The target is an isochorismatase-like domain-containing protein from Fungi incertae sedis.

Target sequence: MSIQATPLPQSTAFFLCDIQERFRPHIWQYPHVVATANKMVQASKVLKVPLVVTEHVPKTFGTTAAELDVTTAVCCLSKTKFSMWTDQVKDLVLNKLQSKSAVLFGIESHVCVTQTALDLLRNNIDVYVLADGVSSINKDEVKIALKRLEQAGAIITSSESILFQMMVDSTHEQFKAISKLVKDSKEASAAALETFGPNL

Starting minibinder: MAEVLDESRYDVRFRFRLTRRDGNQVVFLYDAARDRLKMFYQFPDEPFRLYQELPAGSAAARAYLRILFQRHPDRLDELLALLAEYR

Backbone model:
């Protein structure tokens, strides 16, 4: 078992995978996926963590959920590859951002999220997958995907847990802002943890 | 398979229209018999189809509405006023 370096904001990137409008009626508990993603998008601004966004064939599946304000993302790229790890994203993450860890959320757990997580692990990036931030059309695929990714070396965690881990200490200058964000999201997040958290 | 909008299928007490920043149209129907807020979404050249259904009184639904409307906060105030009036 390796001990991962602390995922500090300056060495971490957030990966928002394919949370798109046309998936809205099909993804199991899509509203919860969006709620977690919104928490992470807002946290990326507060903690100054780069946000990487992709859209799978947006002419077919629509653009990123309109309630998510991704205007401050370092990229929002369309793709046909299931993995977010396109040549453009690889160059951005390895050469420009020099990220050591990634926090991954989005859809589908067993397709684009899985392939992205495996690509990141192959490139020696520590991977944190948000159990409360991923889903699939078929809910049974979520548990299978998370187990597979944990066995591959990804860390399965929650949005609340990773945000406090990134701050390390309650004296962090943004601690009050993150605590408020987590508190304000609590109602939607609590329902999600009961639904998605025990998938492990 | 998403249900096409047909108001006659519900006990509609109000409807609320939102134009999203991407230009797509959204209609909310409050179905009083079921105490549900039903969200119908229209892509260009397609009918409105049911995309989400929220229990109107739940804290989780209200938290989601704040997220959904974060780029239209005055429209959220209007929707919540309608819910307070007709629920």

Every structure and binding outcome here comes from computation, not from experiment.

How do the binder changes Y51K and Y64D affect complex formation? It is predicted to be disfavoured, and the starting design stays. Binder Y51 rests against the target's R24 and P25, and binder Y64 against the target's P31, whereas the mutant cannot be placed reliably. Charged groups are probably poor substitutes for aromatic rings against proline, though either change could be responsible.

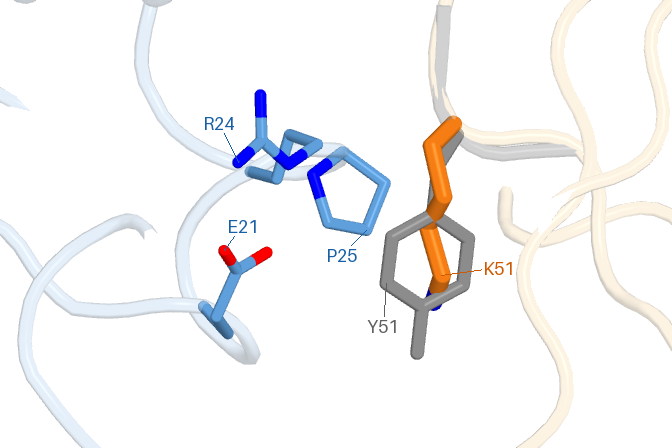
Y51K laid onto the earlier pose near target E21, R24 and P25, with the old side chain gray, the new one orange and target residues blue, as in all the close-ups. Throughout, dashed lines are the polar contacts of just the one model drawn; the text goes by what most predictions agree on, which may be fewer bonds.

Is A2G good or bad for binding? Good, the prediction says, and it is carried forward. Binder A2 has no lasting contact, and glycine only grazes the target's F196. Elsewhere, binder M1 settles on target P25, and binder D22 trades an unfavourable proximity to target E21 for hydrogen bonds with target T63. A more flexible chain end may permit these adjustments, but the glycine's own contact explains little.

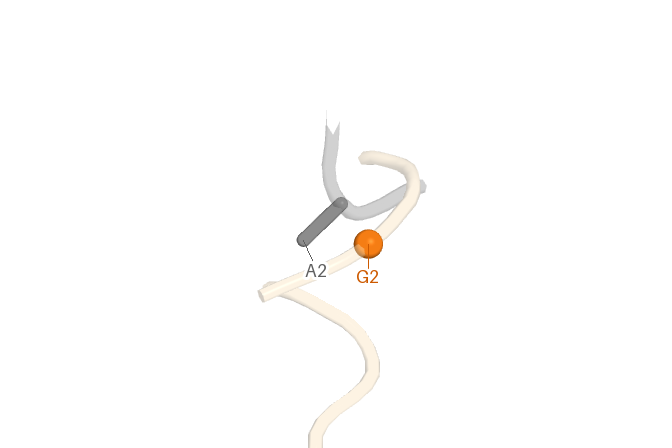
A2G, with the old binder laid onto the new pose and no target residue near enough to draw.

Do Y64L, L68T and Q70V together leave binding unchanged? No, predicted binding goes up, and all three are kept. Binder position 64, whose tyrosine lies on target A191 and A192 in the A2G design, returns to target P31 as leucine. Binder T68 mostly lets go of target E67, while V70 keeps packing there but lacks the glutamine's hydrogen bonds to target N38, Q42 and the E67 backbone.

The binder's I67 also reaches target V34, and its R62 forms a salt bridge with target E187. Better nonpolar packing may outweigh the lost hydrogen bonds, though no single change can take the credit.

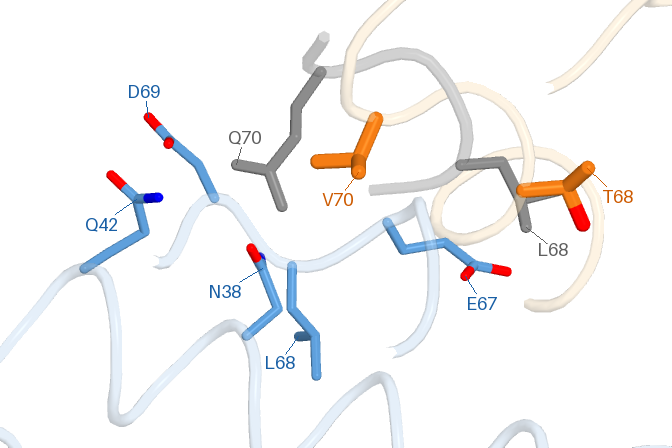
Q70V and L68T beside target N38, Q42, E67, L68 and D69.

Is the pair Y51D and Q52I deleterious to binding? Yes, it is predicted to be severely so, and both are dropped. Binder Y51 covers the target's R24, P25 and P31, while binder Q52 only brushes P31. The mutant has no dependable docked position. Losing the tyrosine is the likelier cause, since a short, charged aspartate cannot cover the same surface.

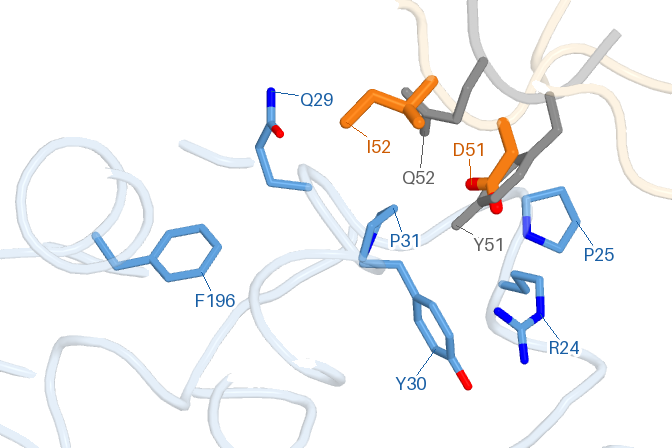
Y51D and Q52I near target R24, P25, Y30 and P31.

What happens to affinity when A60V is introduced? Predicted affinity holds steady, so alanine stays. In the binder's first helix, valine reaches the target's A191 and E194, where alanine has no regular partner. However, the salt bridge from binder R62 to target E187 disappears, as does binder I67's packing on target E67. The gains and losses may simply cancel.

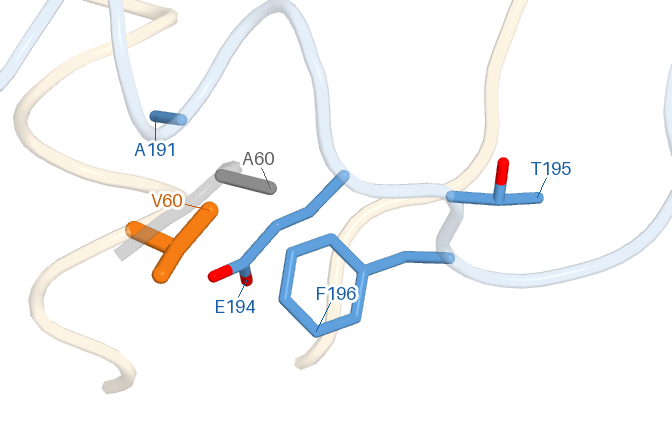
A60V beside target A191, E194, T195 and F196.

Is the K38L, Q52G and R71G mutant worth synthesizing for tighter binding? No, it is expected to bind far worse. Binder position 38 stays clear of the target, and position 52 exchanges a faint touch on target P31 for one on F196. Binder R71 hydrogen-bonds to the backbone of target A66 and lies along E67 and D69, all of which glycine gives up. The binder shifts, and its L64 leaves target P31. Removing arginine from an acidic loop plausibly hurts, although a glycine at 52 could also loosen the binder's strand.

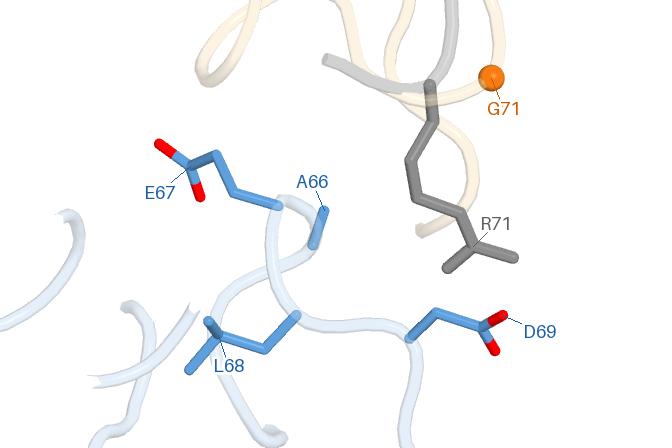
R71G beside the target loop of A66, E67, L68 and D69.

What do L64S and I67M do to complex formation? It is predicted to be strongly disfavoured, so neither is kept. Binder L64 packs against target P31, but serine merely skims target A191. Methionine at binder position 67 retains the isoleucine's contacts with target A35, N38 and E67 but misses V34. Both changes weaken the cover over one nonpolar patch, which probably explains the drop.

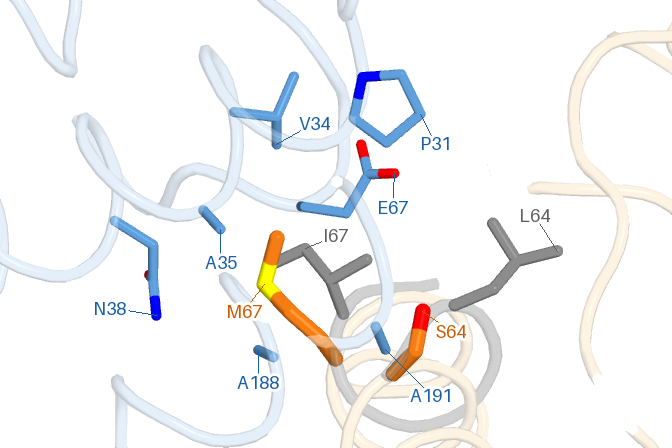
I67M and L64S near target P31, V34, A35, N38 and A191.

Are R21K and D22N good or bad for binding? Good, by prediction, and this mutant becomes the best design so far. Binder R21 hydrogen-bonds to the backbone of target T64 and A65 and packs on A66, while lysine keeps just a light touch on A66. Binder position 22 switches from a hydrogen bond with target T63 to one with target E21, and also packs on A66. A neutral amide can donate a hydrogen bond to glutamate where aspartate would be repelled, a plausible benefit, though the two changes are not tested apart.

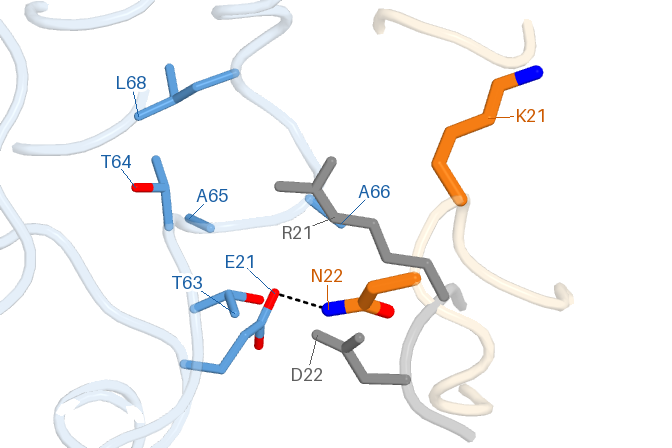
R21K and D22N among target E21, T63, T64, A65 and A66.

Do A60L and I67F leave binding unchanged? No, modelled binding goes down sharply, and both are discarded. In the best design so far, binder A60 sits against target T195, and binder I67 fits against target V34, A35 and N38. With both enlarged, no convincing complex emerges. The side chains remain hydrophobic, so their bulk or shape is the likely problem.

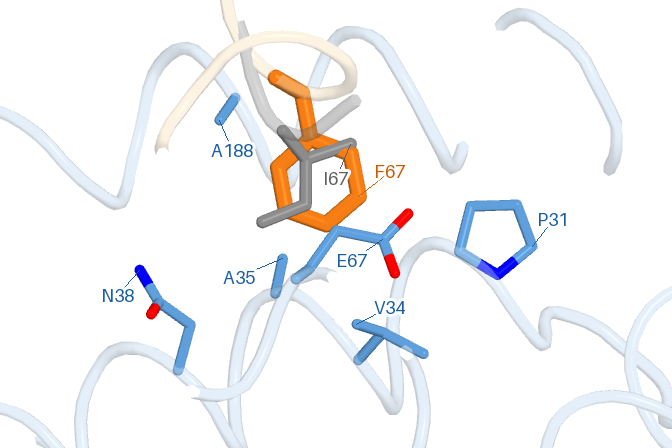
I67F near target P31, V34, A35 and N38.

Is the combination of Q25K, L50E and A60V deleterious? Yes, the predicted loss is large, and it is set aside. Binder positions 25 and 50 have no stable target contact before or after. Valine at 60 loses the alanine's packing on target T195 and hardly reaches A191. Binder M1 also leaves target P25, and binder N22 leaves target A66. Since A60V alone is neutral in an earlier design, the new charges may contribute indirectly.

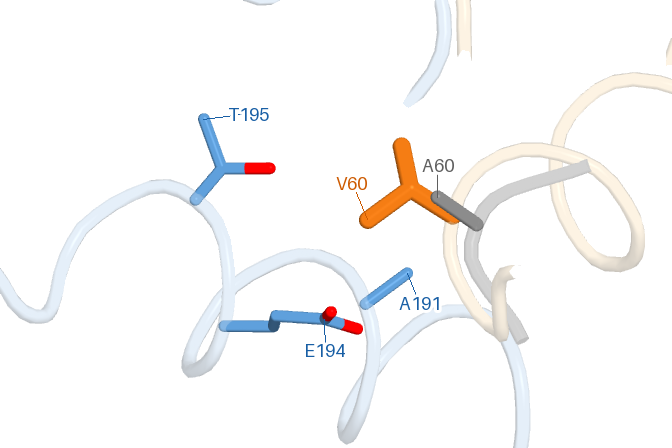
A60V near target A191, E194 and T195.

What happens to affinity with N22L? Computed affinity falls, so asparagine stays. Binder N22 hydrogen-bonds to target E21 and packs on A66, whereas leucine does neither and only grazes target T63. Leucine is similar in size but has no polar group, which suggests that this loop position benefits from hydrogen bonding.

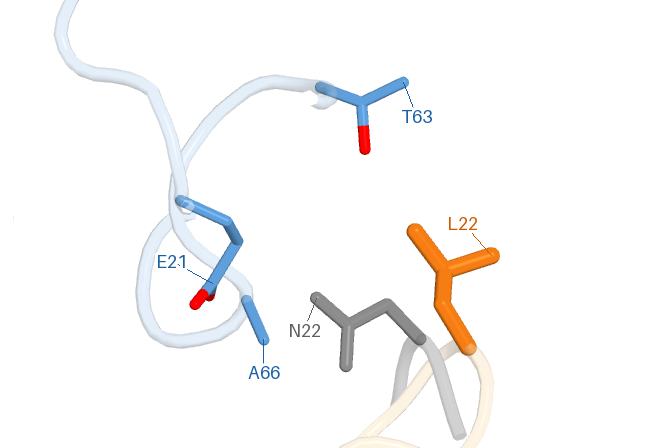
N22L near target E21, T63 and A66.

Is the R20A, F43W and A63K mutant worth making for tighter binding? No, it is predicted to bind much more weakly. Binder R20 forms a salt bridge with target E67, binder F43 lies across target E21, R22 and P25, and binder A63 nestles against target A188 and A191. The mutant's placement is uncertain. It removes a charge pair and enlarges two packed side chains, any of which could be costly.

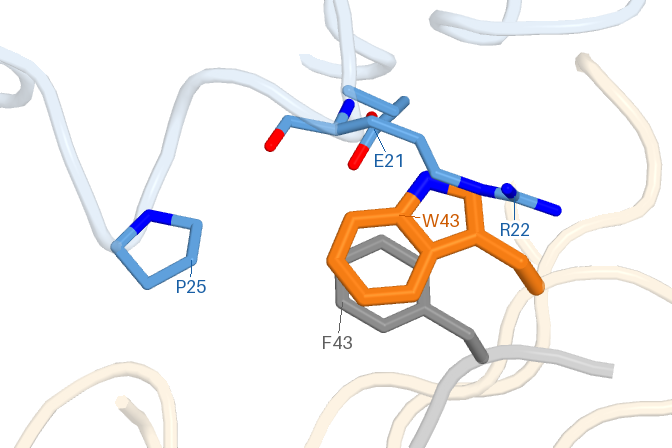
F43W beside target E21, R22 and P25.

How does complex formation respond to R20H, P44V and A59M? It is predicted to be essentially unaffected, and none is adopted. Histidine at binder position 20 still packs on target A66, losing both the salt bridge to target E67 and the arginine's closeness to the like-charged target R24. Binder V44 gives up a slight touch on target R22. Binder M59 packs on target E187, where alanine only brushes A191 and E194. The salt bridge seems dispensable here, perhaps because a repulsion goes with it or the methionine compensates.

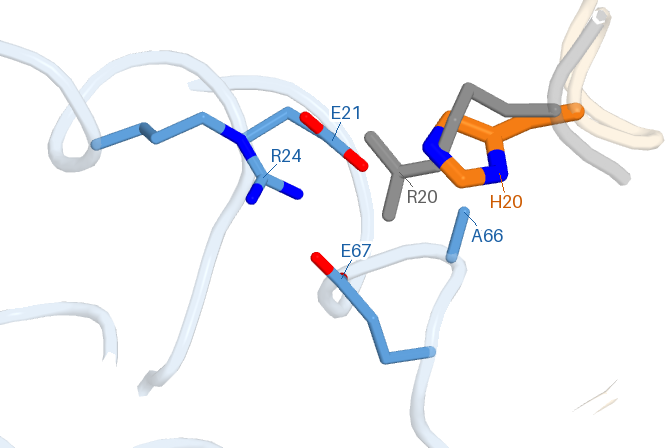
R20H among target E21, R24, A66 and E67.

Is F43Y good or bad for binding? Neither, according to the prediction, so phenylalanine remains. Tyrosine at binder position 43 preserves the packing on target E21 and R22 and adds a hydrogen bond to the E21 backbone, but loses target P25. Either ring appears to serve, and an extra hydrogen bond need not bring a net gain.

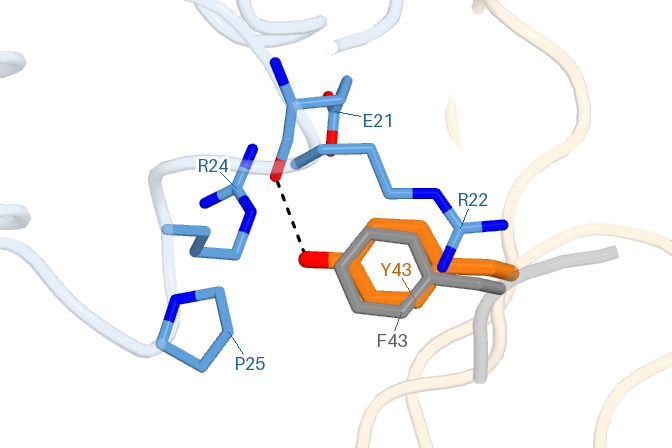
F43Y beside target E21, R22, R24 and P25.

Do Y51R, A60V and L64V leave binding unchanged? No, predicted binding drops steeply, and the mutant is rejected. The original binder residues meet target R24 and P25 (Y51), T195 (A60) and P31 (L64), while the mutant finds no trustworthy arrangement. Arginine would bring a positive charge close to target R24, and the shorter valine at 64 may fall short of P31, but their effects cannot be separated.

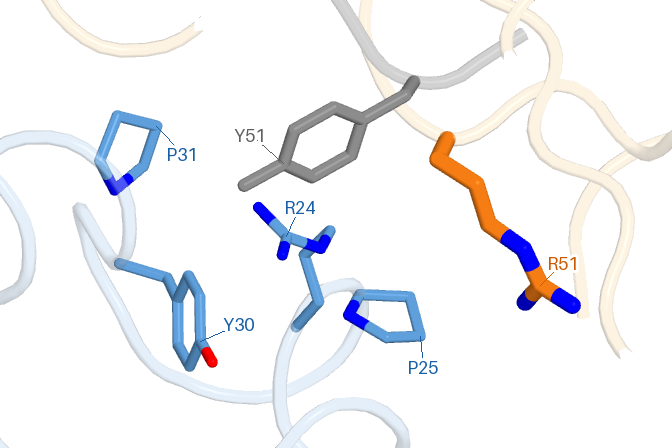
Y51R near target R24, P25, Y30 and P31.

Are R20F, Y41D and L54T together deleterious? Yes, heavily so in the prediction, and none is retained. Binder R20 pairs with target E67, binder Y41 hydrogen-bonds to target E21 and packs on R24, and binder L54 lightly touches target T195. The mutant's binding mode is unresolved. Y41D is a reasonable suspect, since it removes a ring and brings a negative charge toward target E21.

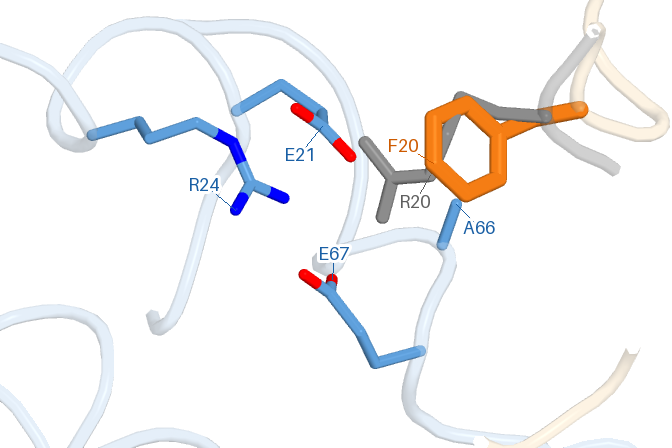
R20F laid onto the earlier pose near target E21, R24, A66 and E67.

What happens to affinity with N24R, F43E and A60I? Predicted affinity falls a long way, so these are dropped too. Binder N24 only skims target E21, but F43 covers target E21, R22 and P25, and A60 meets target T195. No credible pose is found for the mutant. Glutamate at 43 would replace a ring with a charge next to target E21, while isoleucine at 60 may crowd the target's helix.

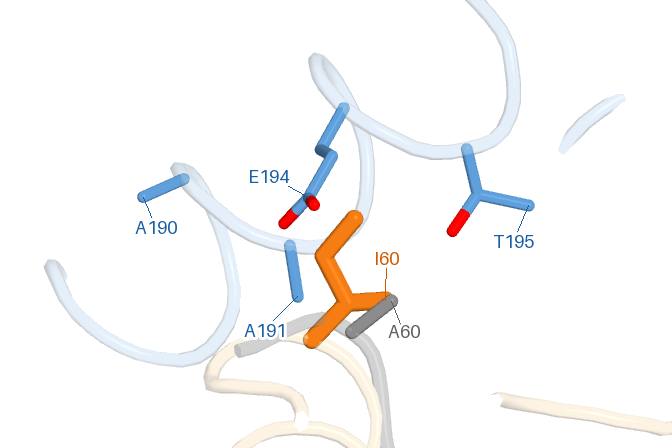
A60I laid onto the earlier pose near target A190, A191, E194 and T195.

Is L50E alone worth synthesizing for tighter binding? No, it is predicted to bind worse, and leucine stays. Neither residue at binder position 50 contacts the target consistently, so direct contacts do not explain the result. Binder M1 again loses target P25 and binder N22 loses target A66, while binder N24 gains a hydrogen bond to target E21. The glutamate may disturb the strand that carries binder Y51, and it could account for part of the loss seen alongside Q25K and A60V.

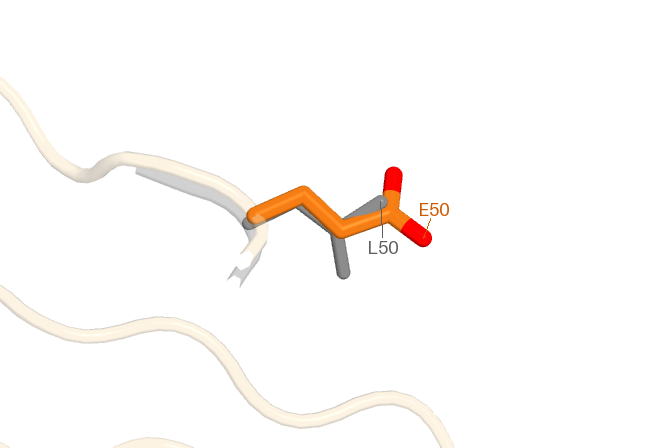
L50E, with no target residue close enough to draw.

The best design overall carries A2G, R21K, D22N, Y64L, L68T and Q70V. Its interface is modelled with confidence, and it is predicted to bind far better than the starting design.

Final sequence: MGEVLDESRYDVRFRFRLTRKNGNQVVFLYDAARDRLKMFYQFPDEPFRLYQELPAGSAAARALLRITFVRHPDRLDELLALLAEYR

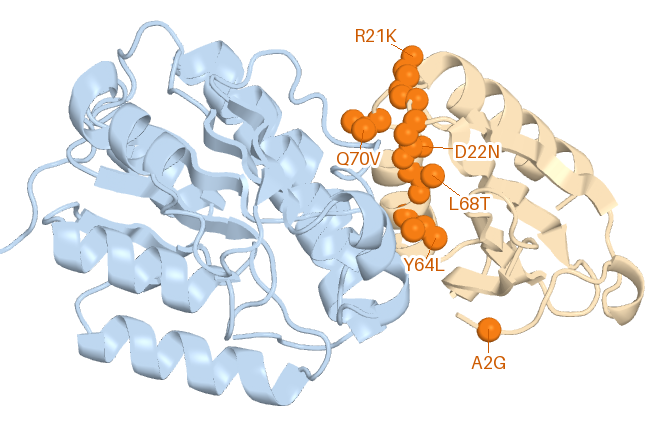
The whole final complex, with the target pale blue, the binder pale orange and side chains that differ from the start as orange spheres.

Against this target, the predictions favour aromatic rings at binder positions 41, 43 and 51, covering the target's E21, R22, R24 and P25, with phenylalanine or tyrosine serving at 43. On the binder's helix, they favour leucine at 64 against target P31, isoleucine at 67 against target V34, A35 and N38, and small residues at 60 and 63 facing target A188, A191 and T195. Much of this evidence comes from combined changes, so it is firmer for patches than for single positions.

Around that core, the predictions favour a neutral hydrogen-bond donor at binder position 22 for target E21, and arginine at 71 along the target's acidic E67 and D69. Binder E46 and R66 add salt bridges to target R22 and E187, though neither is tested, and position 20 can tolerate histidine in place of arginine. The changes to avoid are charges in place of the aromatic rings, shrinking L64, and crowding the helix face with large side chains. Even positions with little or no target contact deserve care: the predictions prefer glycine to alanine at binder position 2, and leucine to glutamate at 50.